User: The target is a DNA polymerase beta domain region from Desulforamulus, and the binder is a nanobody.

Target sequence: MDQLPVNITQALEAFCQELRLKLPDNIVEMRLFGSVAKGLAAPDSDIDVLIVLKNKNELAKEIILDTQVEINLKYNVFISIVLKSQNEFTYPIFRQSLFFRNLQEEGVRL

Starting nanobody: QVQLQESGGGLVQAGGSLRLSCAASGSTIRNYGTGWYRQAPGKEREFVAAILRSGRTVYADSVKGRFTISRDNAKNTVYLQMNSLKPEDTAVYYCAVQYAANPNSLYWGQGTQVTVSS

Predicted starting complex, target first:
């Protein structure tokens, strides 16, 4: 995990910091998952990030998308977002999914 | 699939100005974030400026206050206005676009040379 390429580390730090500033009372959790979280990153690997919001409204979605593109362009990385509301994240069917199991086993809290 | 053509590079004296253009075809530029990058001989490519789909702009510290990025949706073109040019701005300048909904697709132009003489 701590052996990530420097540009990926810088991109994640910037992304998380900007989103927390722009959505200060709406972010429940952010978590890295996928190949980067497992330490299997290739130079062109996606940076997979789960974002859980209290309120998944259109303004929040636009802020996240805008910030994602900003960071991807600035740091030459490929951040991909899975966006869930707090309600969706707590649904029993979601929490029984293979995705959720993998997130719990391999995800890195951001 | 979007294709990009940069233009407007050339030779200019220090203190001068140039306007670079990034004309898009095959897709509408307003649906993308667009960035300008540069690469000087023997150096890594570095970020210069971006205009996001929202219209918000971002600049590298080294060009802030001197360069302005803008978008003309009617002409399907993004511009980089470069003022107060310095010899250290000499580089090949590239534009690139990223789909807002598909971050895995970054498309590059061919590059245009900017040379700033003292």
């Amino acid at each position: 995990m701590d052996q990530l390429p420097v540009n990926i580390t810088q991109a994640l730090e910037a992304f998380c910091q900007e989103l927390r500033l722009k959505l200060p009372d709406n972010i429940v959790e952010m978590r890295l998952f996928g190949s980067v979280a497992k330490g299997l990153a290739a130079p062109d690997s996606d940076i997979d990030v789960l974002i859980v919001l209290k309120n998944k409204n259109e303004l929040a979605k636009e802020i996240i998308l805008d910030t994602q593109v900003e960071i991807n362009l600035k740091y030459n990385v490929f951040i991909s977002i899975v966006l869930k509301s707090q309600n969706e994240f707590t649904y029993p069917i979601f929490r029984q999914s293979l995705f959720f199991r993998n997130l719990q086993e391999e995800g890195v809290r951001l | 699939q979007v294709q990009l053509q940069e233009s407007g590079g050339g030779l200019v004296q220090a203190g001068g100005s140039l306007r670079l253009s990034c004309a898009a075809s095959g897709s509408t530029i307003r649906n993308y974030g667009t960035g300008w990058y540069r690469q000087a001989p023997g150096k890594e490519r570095e970020f210069v400026a971006a205009i996001l789909r929202s219209g918000r702009t971002v600049y590298a510290d080294s060009v802030k206050g001197r360069f302005t990025i803008s978008r003309d949706n009617a002409k399907n073109t993004v511009y980089l206005q470069m003022n107060s040019l310095k010899p250290e701005d000499t580089a090949v300048y590239y534009c690139a676009v990223q789909y807002a909904a598909n971050p895995n697709s970054l498309y590059w132009g061919q590059g245009t040379q900017v040379t700033v003489s003292s």

What is the site like?

Model: It centres on a target helix carrying acidic Asp66 and Glu70, polar Asn72, and hydrophobic Leu65, Val69 and Leu73. Nearby lie the target's Phe78, Ile79 and an acidic loop with Asp44 and Asp46. Numbering is sequential along each chain, not by an antibody scheme. All structures and binding effects here are computed predictions, not measurements.

User: Each step modifies the binder and is compared with the best design so far. Assess whether p.Ala50Gly, p.Leu52Asp and p.Ser54Thr together damage binding. In CDR2, Ala50 grazes target Leu73, Leu52 rests on Asp66, Val69 and Glu70, and Ser54 hydrogen-bonds to Asp66.

Model: They do; predicted binding suffers, and no reliable pose emerges. Asp52 would put negative charge beside two target carboxylates, a plausible cause, though the replacements are not separated.

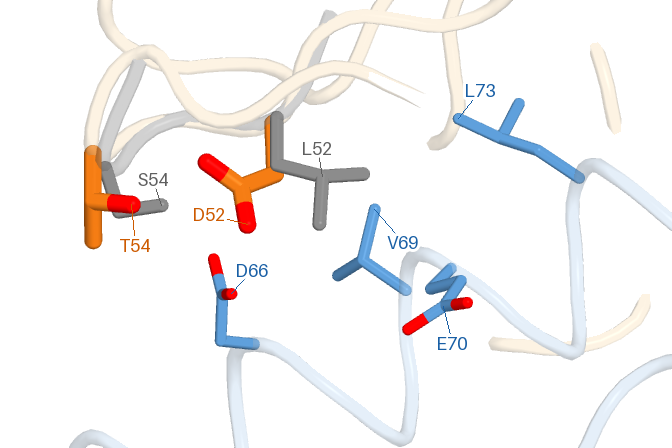
p.Leu52Asp and p.Ser54Thr, overlaid on the earlier pose near target Asp66, Val69 and Glu70, with old side chains gray, new ones orange and target residues blue. The close-ups each come from a single predicted structure, whose polar contacts are dashed; the description keeps to bonds found in a majority of the models.

User: Does p.Ala100Ser leave binding unchanged? Ala100, in CDR3, sits against target Leu65.

Model: No, predicted binding goes down, and the binder's placement becomes uncertain. A hydroxyl probably suits that hydrophobic neighbour less well than a plain methyl does.

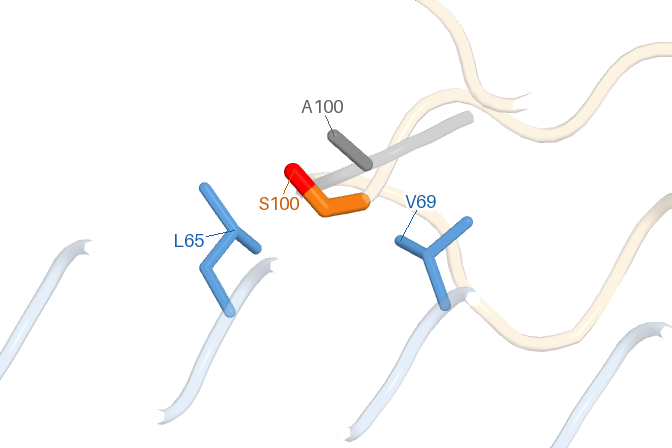
p.Ala100Ser beside target Leu65 and Val69.

User: Should I prioritize p.Thr34Trp? Thr34, in CDR1, only brushes target Leu73.

Model: No, deprioritize it; predicted binding falls, with no trustworthy pose. There may be too little room for tryptophan's large ring.

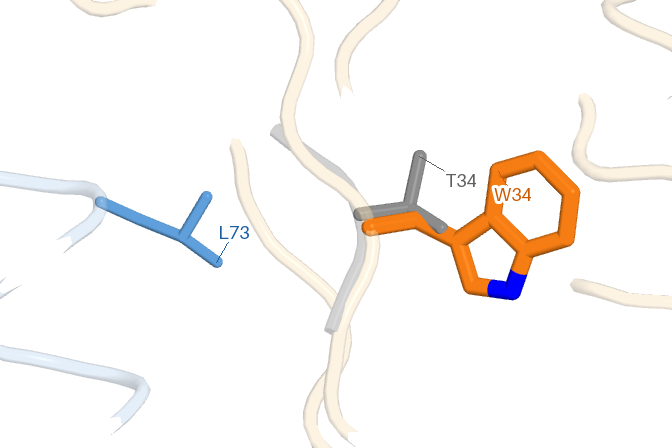
p.Thr34Trp beside target Leu73.

User: Are p.Arg56Gly, p.Pro103Thr and p.Asn104Asp likely to hurt? Arg56 in CDR2 forms salt bridges with target Asp66 and Glu70, though near positive Lys22. In CDR3, Pro103 leans on target Ile79 and Asn104 hydrogen-bonds to Asp46.

Model: Yes, they are predicted to hurt. The docking is unresolved, but glycine cannot form those salt bridges, and Asp104 could repel target Asp46.

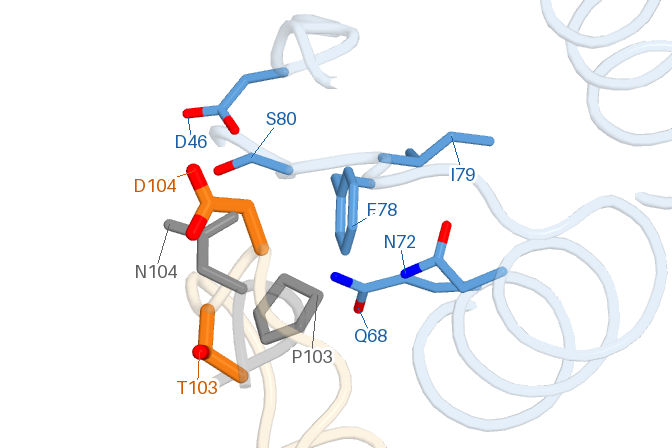
p.Asn104Asp and p.Pro103Thr near target Asp46, Phe78 and Ile79.

User: Does the p.Val58Thr variant bind more tightly or more loosely? Val58, in CDR2, lies against target Glu70.

Model: Neither; it is predicted to bind about as well. The similarly sized Thr58 only skims Glu70, suggesting that this contact matters little. The starting design stays in place.

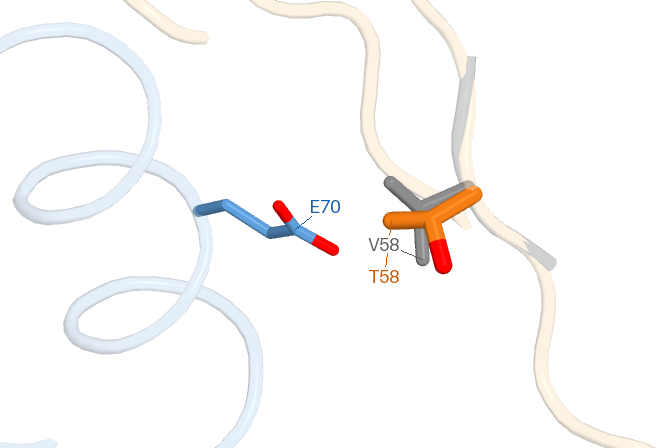
p.Val58Thr beside target Glu70.

User: Assess whether p.Leu52Asn, p.Arg56Leu and p.Pro103Arg damage binding. Leu52 covers target Asp66, Val69 and Glu70, Arg56 pairs with both acids, and Pro103 meets Ile79.

Model: They do; predicted binding suffers, and the model settles on no pose. Losing Arg56's charge may contribute, as may giving up the nonpolar side chains at 52 and 103.

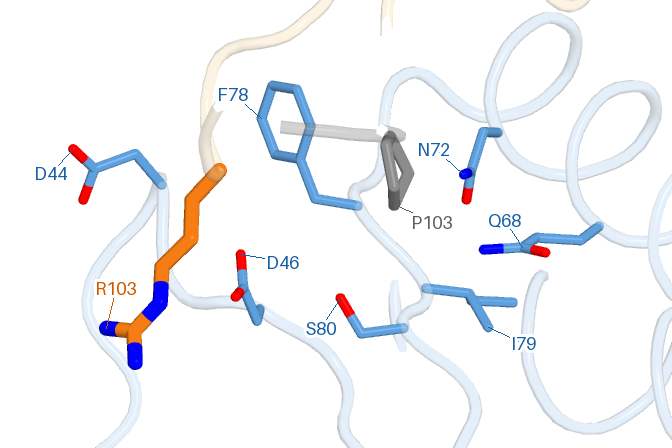
p.Pro103Arg, overlaid on the earlier pose near target Asp46, Phe78 and Ile79.

User: Do p.Leu52Met, p.Val58Thr and p.Asn104Arg leave binding unchanged? Leu52 and Val58 lie on the target helix, both touching Glu70, while Asn104 hydrogen-bonds to target Asp46.

Model: No, predicted binding goes up greatly, and all three are carried forward. Arg104 forms a salt bridge with target Asp46, hydrogen-bonds to the Asp44 backbone and rests on Phe78. Met52 lies against target Asp66 and Glu70, and Thr58 skims Glu70. Ala100 gains a backbone hydrogen bond to target Gln68, and Pro103 settles on Phe78.

A long, positive side chain suits the acidic loop, making Arg104 an attractive explanation. Since p.Val58Thr alone is neutral, the gain probably comes from the other two, in unknown shares.

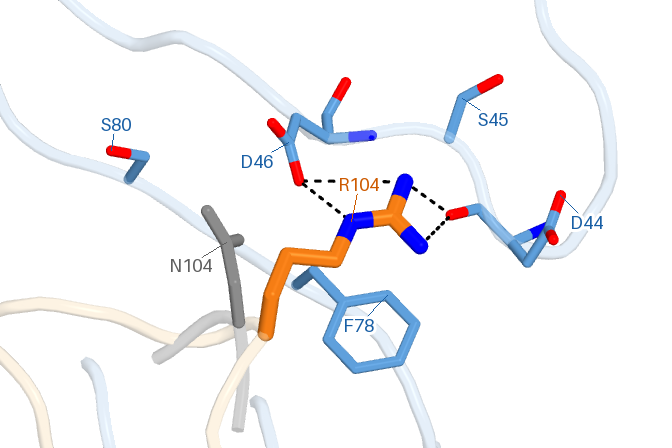
p.Asn104Arg near target Asp44, Asp46 and Phe78.

User: Should I prioritize p.Gln98Ile, p.Ser105Gly and p.Leu106Met, all in CDR3? Gln98 touches and hydrogen-bonds to target Asn72, Ser105 has no stable contact, and Leu106 now grazes target Leu73 and Phe78.

Model: No; predicted binding falls sharply. Ile98 touches target Val69, Asn72 and Leu73, Met106 meets Leu73, and Gly105 makes no lasting contact. The added packing apparently cannot offset losing the hydrogen bond to Asn72 and Ser54's backbone bond to target Asp66.

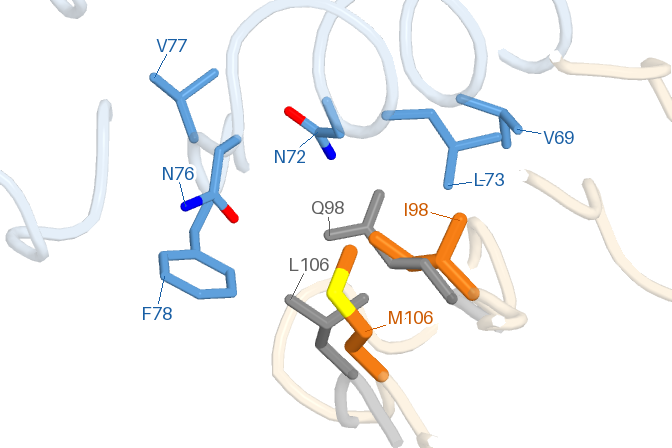
p.Gln98Ile and p.Leu106Met near target Asn72, Leu73 and Phe78.

User: Is p.Tyr99Arg likely to hurt the interaction? Tyr99, in CDR3, has no consistent target contact.

Model: No, it is predicted to help, and it joins the best design so far. Arg99 merely brushes target Val69, and Pro103 loses its packing on target Phe78, so the contacts do not explain the gain. Extra positive charge near an acidic surface is one possibility.

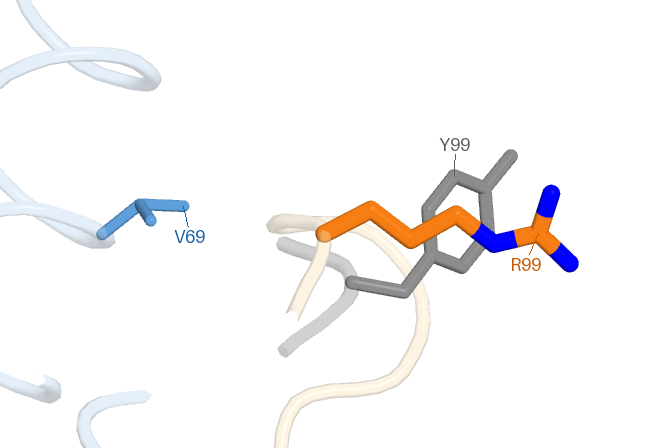
p.Tyr99Arg beside target Val69.

User: With p.Thr34Asp, p.Met52Asp and p.Arg56Asn, is binding tighter or looser? Thr34 grazes target Leu73, while Met52 and Arg56 both engage target Asp66 and Glu70.

Model: Much looser in the prediction, with no dependable pose. Adding two acids and removing an arginine probably works against the negatively charged helix.

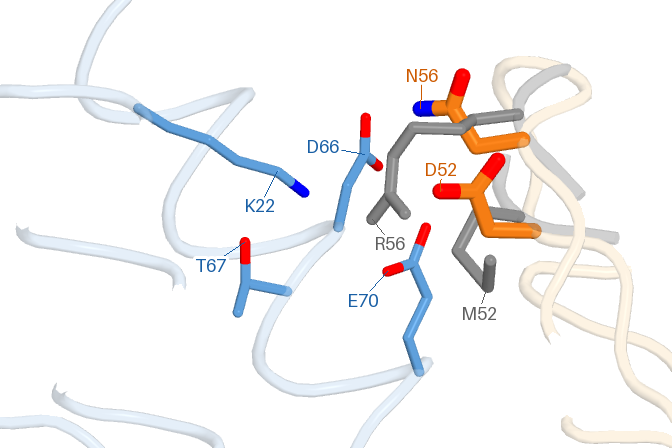
p.Arg56Asn and p.Met52Asp near target Lys22, Asp66 and Glu70.

User: Assess whether p.Ser54His, p.Gln98Leu and p.Pro103Glu damage binding. Ser54 bonds to target Asp66 through side chain and backbone, Gln98 bonds to Asn72, and Pro103 lightly touches Gln68, Asn72 and Phe78 through Ser80.

Model: They do; predicted binding suffers badly, and the pose is uncertain. Leucine cannot reproduce Gln98's hydrogen bond, histidine may be too bulky at 54, and glutamate adds another acid. Any could contribute.

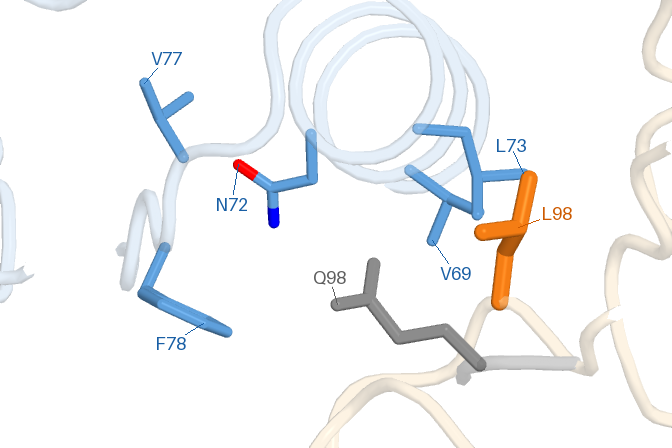
p.Gln98Leu, overlaid on the earlier pose near target Val69, Asn72 and Leu73.

User: Do p.Gly35Thr, p.Thr58Ile and p.Arg104Tyr leave binding unchanged? Gly35 in CDR1 skims target Leu73, Thr58 now rests on Glu70, and Arg104 engages Asp44, Asp46 and Phe78.

Model: No, predicted binding goes far down, leaving no clear docking. Tyrosine cannot supply the salt bridge to target Asp46, and threonine may crowd the space at 35.

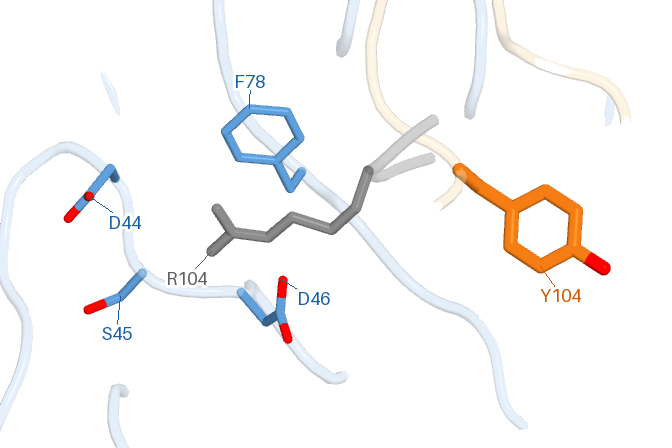
p.Arg104Tyr, overlaid on the earlier pose near target Asp44, Asp46 and Phe78.

User: Should I prioritize p.Met52Pro, p.Arg53Tyr and p.Gln98Ser? Met52 lies on target Asp66 and Glu70, neighbouring Arg53 grazes Asp66, and Gln98 bonds to Asn72.

Model: No; predicted binding falls steeply. Pro52 keeps both contacts, Tyr53 covers target Leu65, Asp66 and Val69 with a backbone bond to Asp66, and Thr58 trades packing on Glu70 for a hydrogen bond. However, Ser98 meets target Leu73 instead of Asn72, and Arg56 loses its salt bridge to Asp66. Those losses may outweigh the gains.

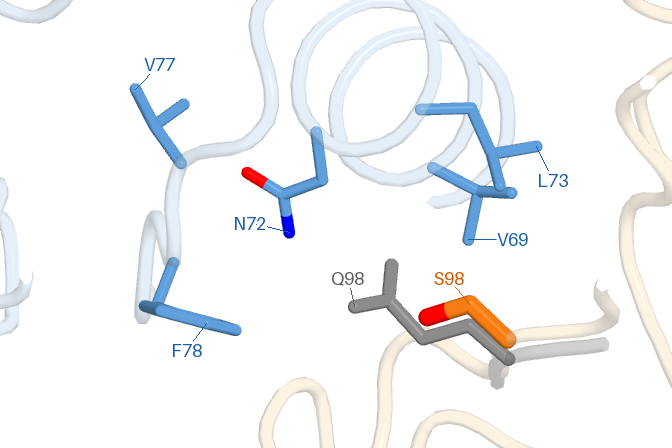
p.Gln98Ser near target Asn72 and Leu73.

User: Are p.Gly35Thr, p.Arg53Lys and p.Arg56Lys likely to hurt? Gly35 brushes target Leu73, Arg53 brushes Asp66, and Arg56 bridges Asp66 and Glu70.

Model: Yes, severely, according to the prediction, which yields no convincing pose. Charge is conserved, so arginine's broad hydrogen-bonding tip may matter. Alternatively Thr35, shared with another large drop, may be responsible.

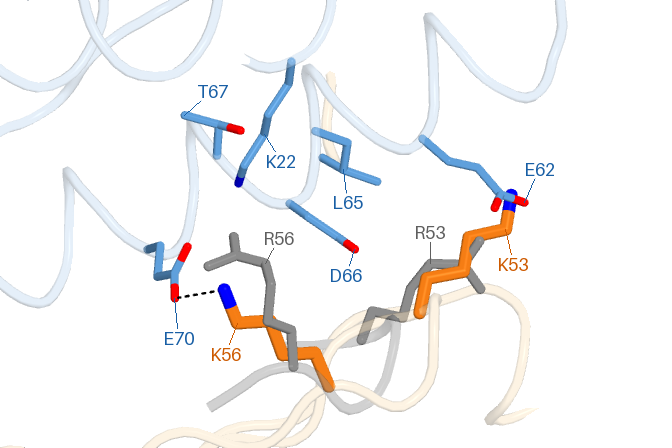
p.Arg56Lys and p.Arg53Lys near target Glu62, Asp66 and Glu70.

User: Do p.Ala50Thr, p.Met52Leu and p.Ser54Arg tighten or loosen binding? Ala50 skims target Leu73, Met52 touches Asp66 and Glu70, and Ser54 hydrogen-bonds to Asp66.

Model: They are predicted to loosen it greatly. Thr50 meets target Leu73, Leu52 keeps only Glu70, and Arg54 and Arg53 form salt bridges with Glu62 and Asp66 respectively. But Ser54's bonds and Arg56's bridge to Asp66 vanish, Phe47 leaves target Leu73, and Thr58 stops packing on Glu70. New charge pairs apparently cannot compensate for that disruption.

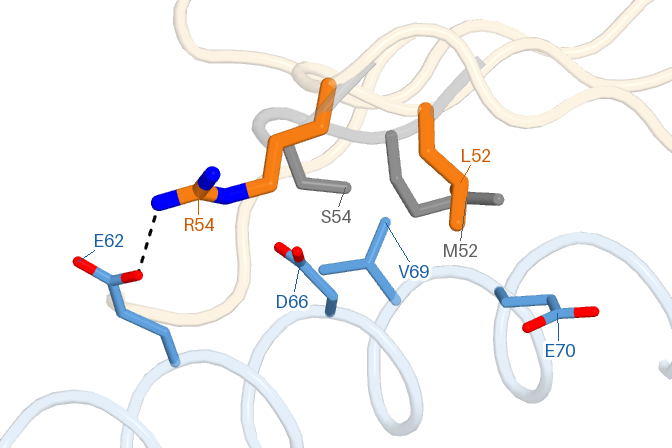
p.Met52Leu and p.Ser54Arg near target Glu62, Asp66 and Glu70.

User: Assess whether p.Gln98Lys, p.Arg99Asn and p.Ala101Ser damage binding. Gln98 bonds to target Asn72, Arg99 grazes Val69, and Ala101 in CDR3 has no steady partner.

Model: They do; predicted binding suffers heavily. Lys98 touches target Asn72 and Leu73 without the hydrogen bond, Asn99 still grazes Val69, and Ser101 finds no partner. Met52 adds packing on target Val69, and Pro103 on Phe78 and Ser80. The lost bond and the removal of Arg99 are both plausible causes.

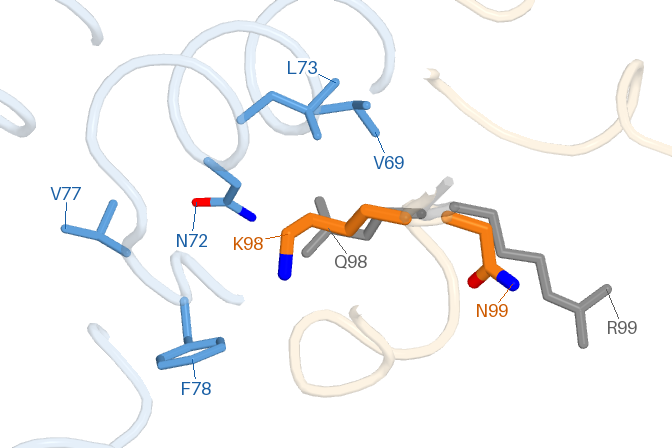
p.Gln98Lys and p.Arg99Asn near target Val69, Asn72 and Leu73.

User: Do p.Met52Leu, p.Gln98Ile and p.Ala101Ser leave binding unchanged? Met52 rests on target Asp66 and Glu70, Gln98 bonds to Asn72, and Ala101 lacks a stable contact.

Model: No, predicted binding drops a long way. Leu52 covers target Asp66, Val69 and Glu70, Ile98 lies on Leu73, and Ser101 stays unengaged. Pro103 regains target Phe78, while Thr58 loses its packing on Glu70. The missing bond to Asn72 is again a suspect.

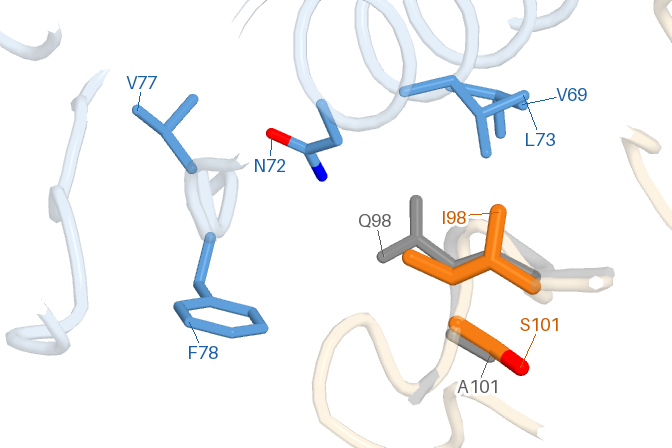
p.Gln98Ile and p.Ala101Ser near target Asn72 and Leu73.

User: Which design is best overall?

Model: The one carrying p.Leu52Met, p.Val58Thr, p.Tyr99Arg and p.Asn104Arg. Its predicted binding is far better than the starting design's, and its modelled interface is moderately confident.

Final nanobody: QVQLQESGGGLVQAGGSLRLSCAASGSTIRNYGTGWYRQAPGKEREFVAAIMRSGRTTYADSVKGRFTISRDNAKNTVYLQMNSLKPEDTAVYYCAVQRAANPRSLYWGQGTQVTVSS

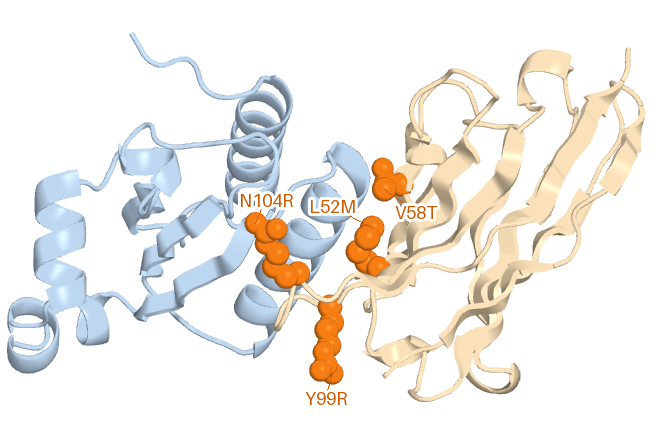
The final complex, with the target pale blue, the binder pale orange and side chains that differ from the start as orange spheres.

User: What does this target want from a binder?

Model: The predictions favor arginine facing its acids: binder Arg56 at target Asp66 and Glu70, and Arg104 at the Asp44 and Asp46 loop. Arg99 also helps, for unclear reasons. They favor well-placed hydrogen bonds, from Ser54 to target Asp66 and from Gln98 to target Asn72. Every variant replacing Gln98 fares far worse, although none changes it alone.

The favored packing comes from Met52 along the target helix, small nonpolar Ala100 against target Leu65, and framework Phe47 on target Leu73 and Lys74. Framework Tyr37 adds a hydrogen bond to the Leu73 backbone. Binder position 58 accepts valine or threonine.

The predictions argue against tryptophan at 34 and serine at 100. Less directly, they discourage acids at 52 and 104, threonine at 35, and trading established hydrogen bonds or salt bridges for extra packing.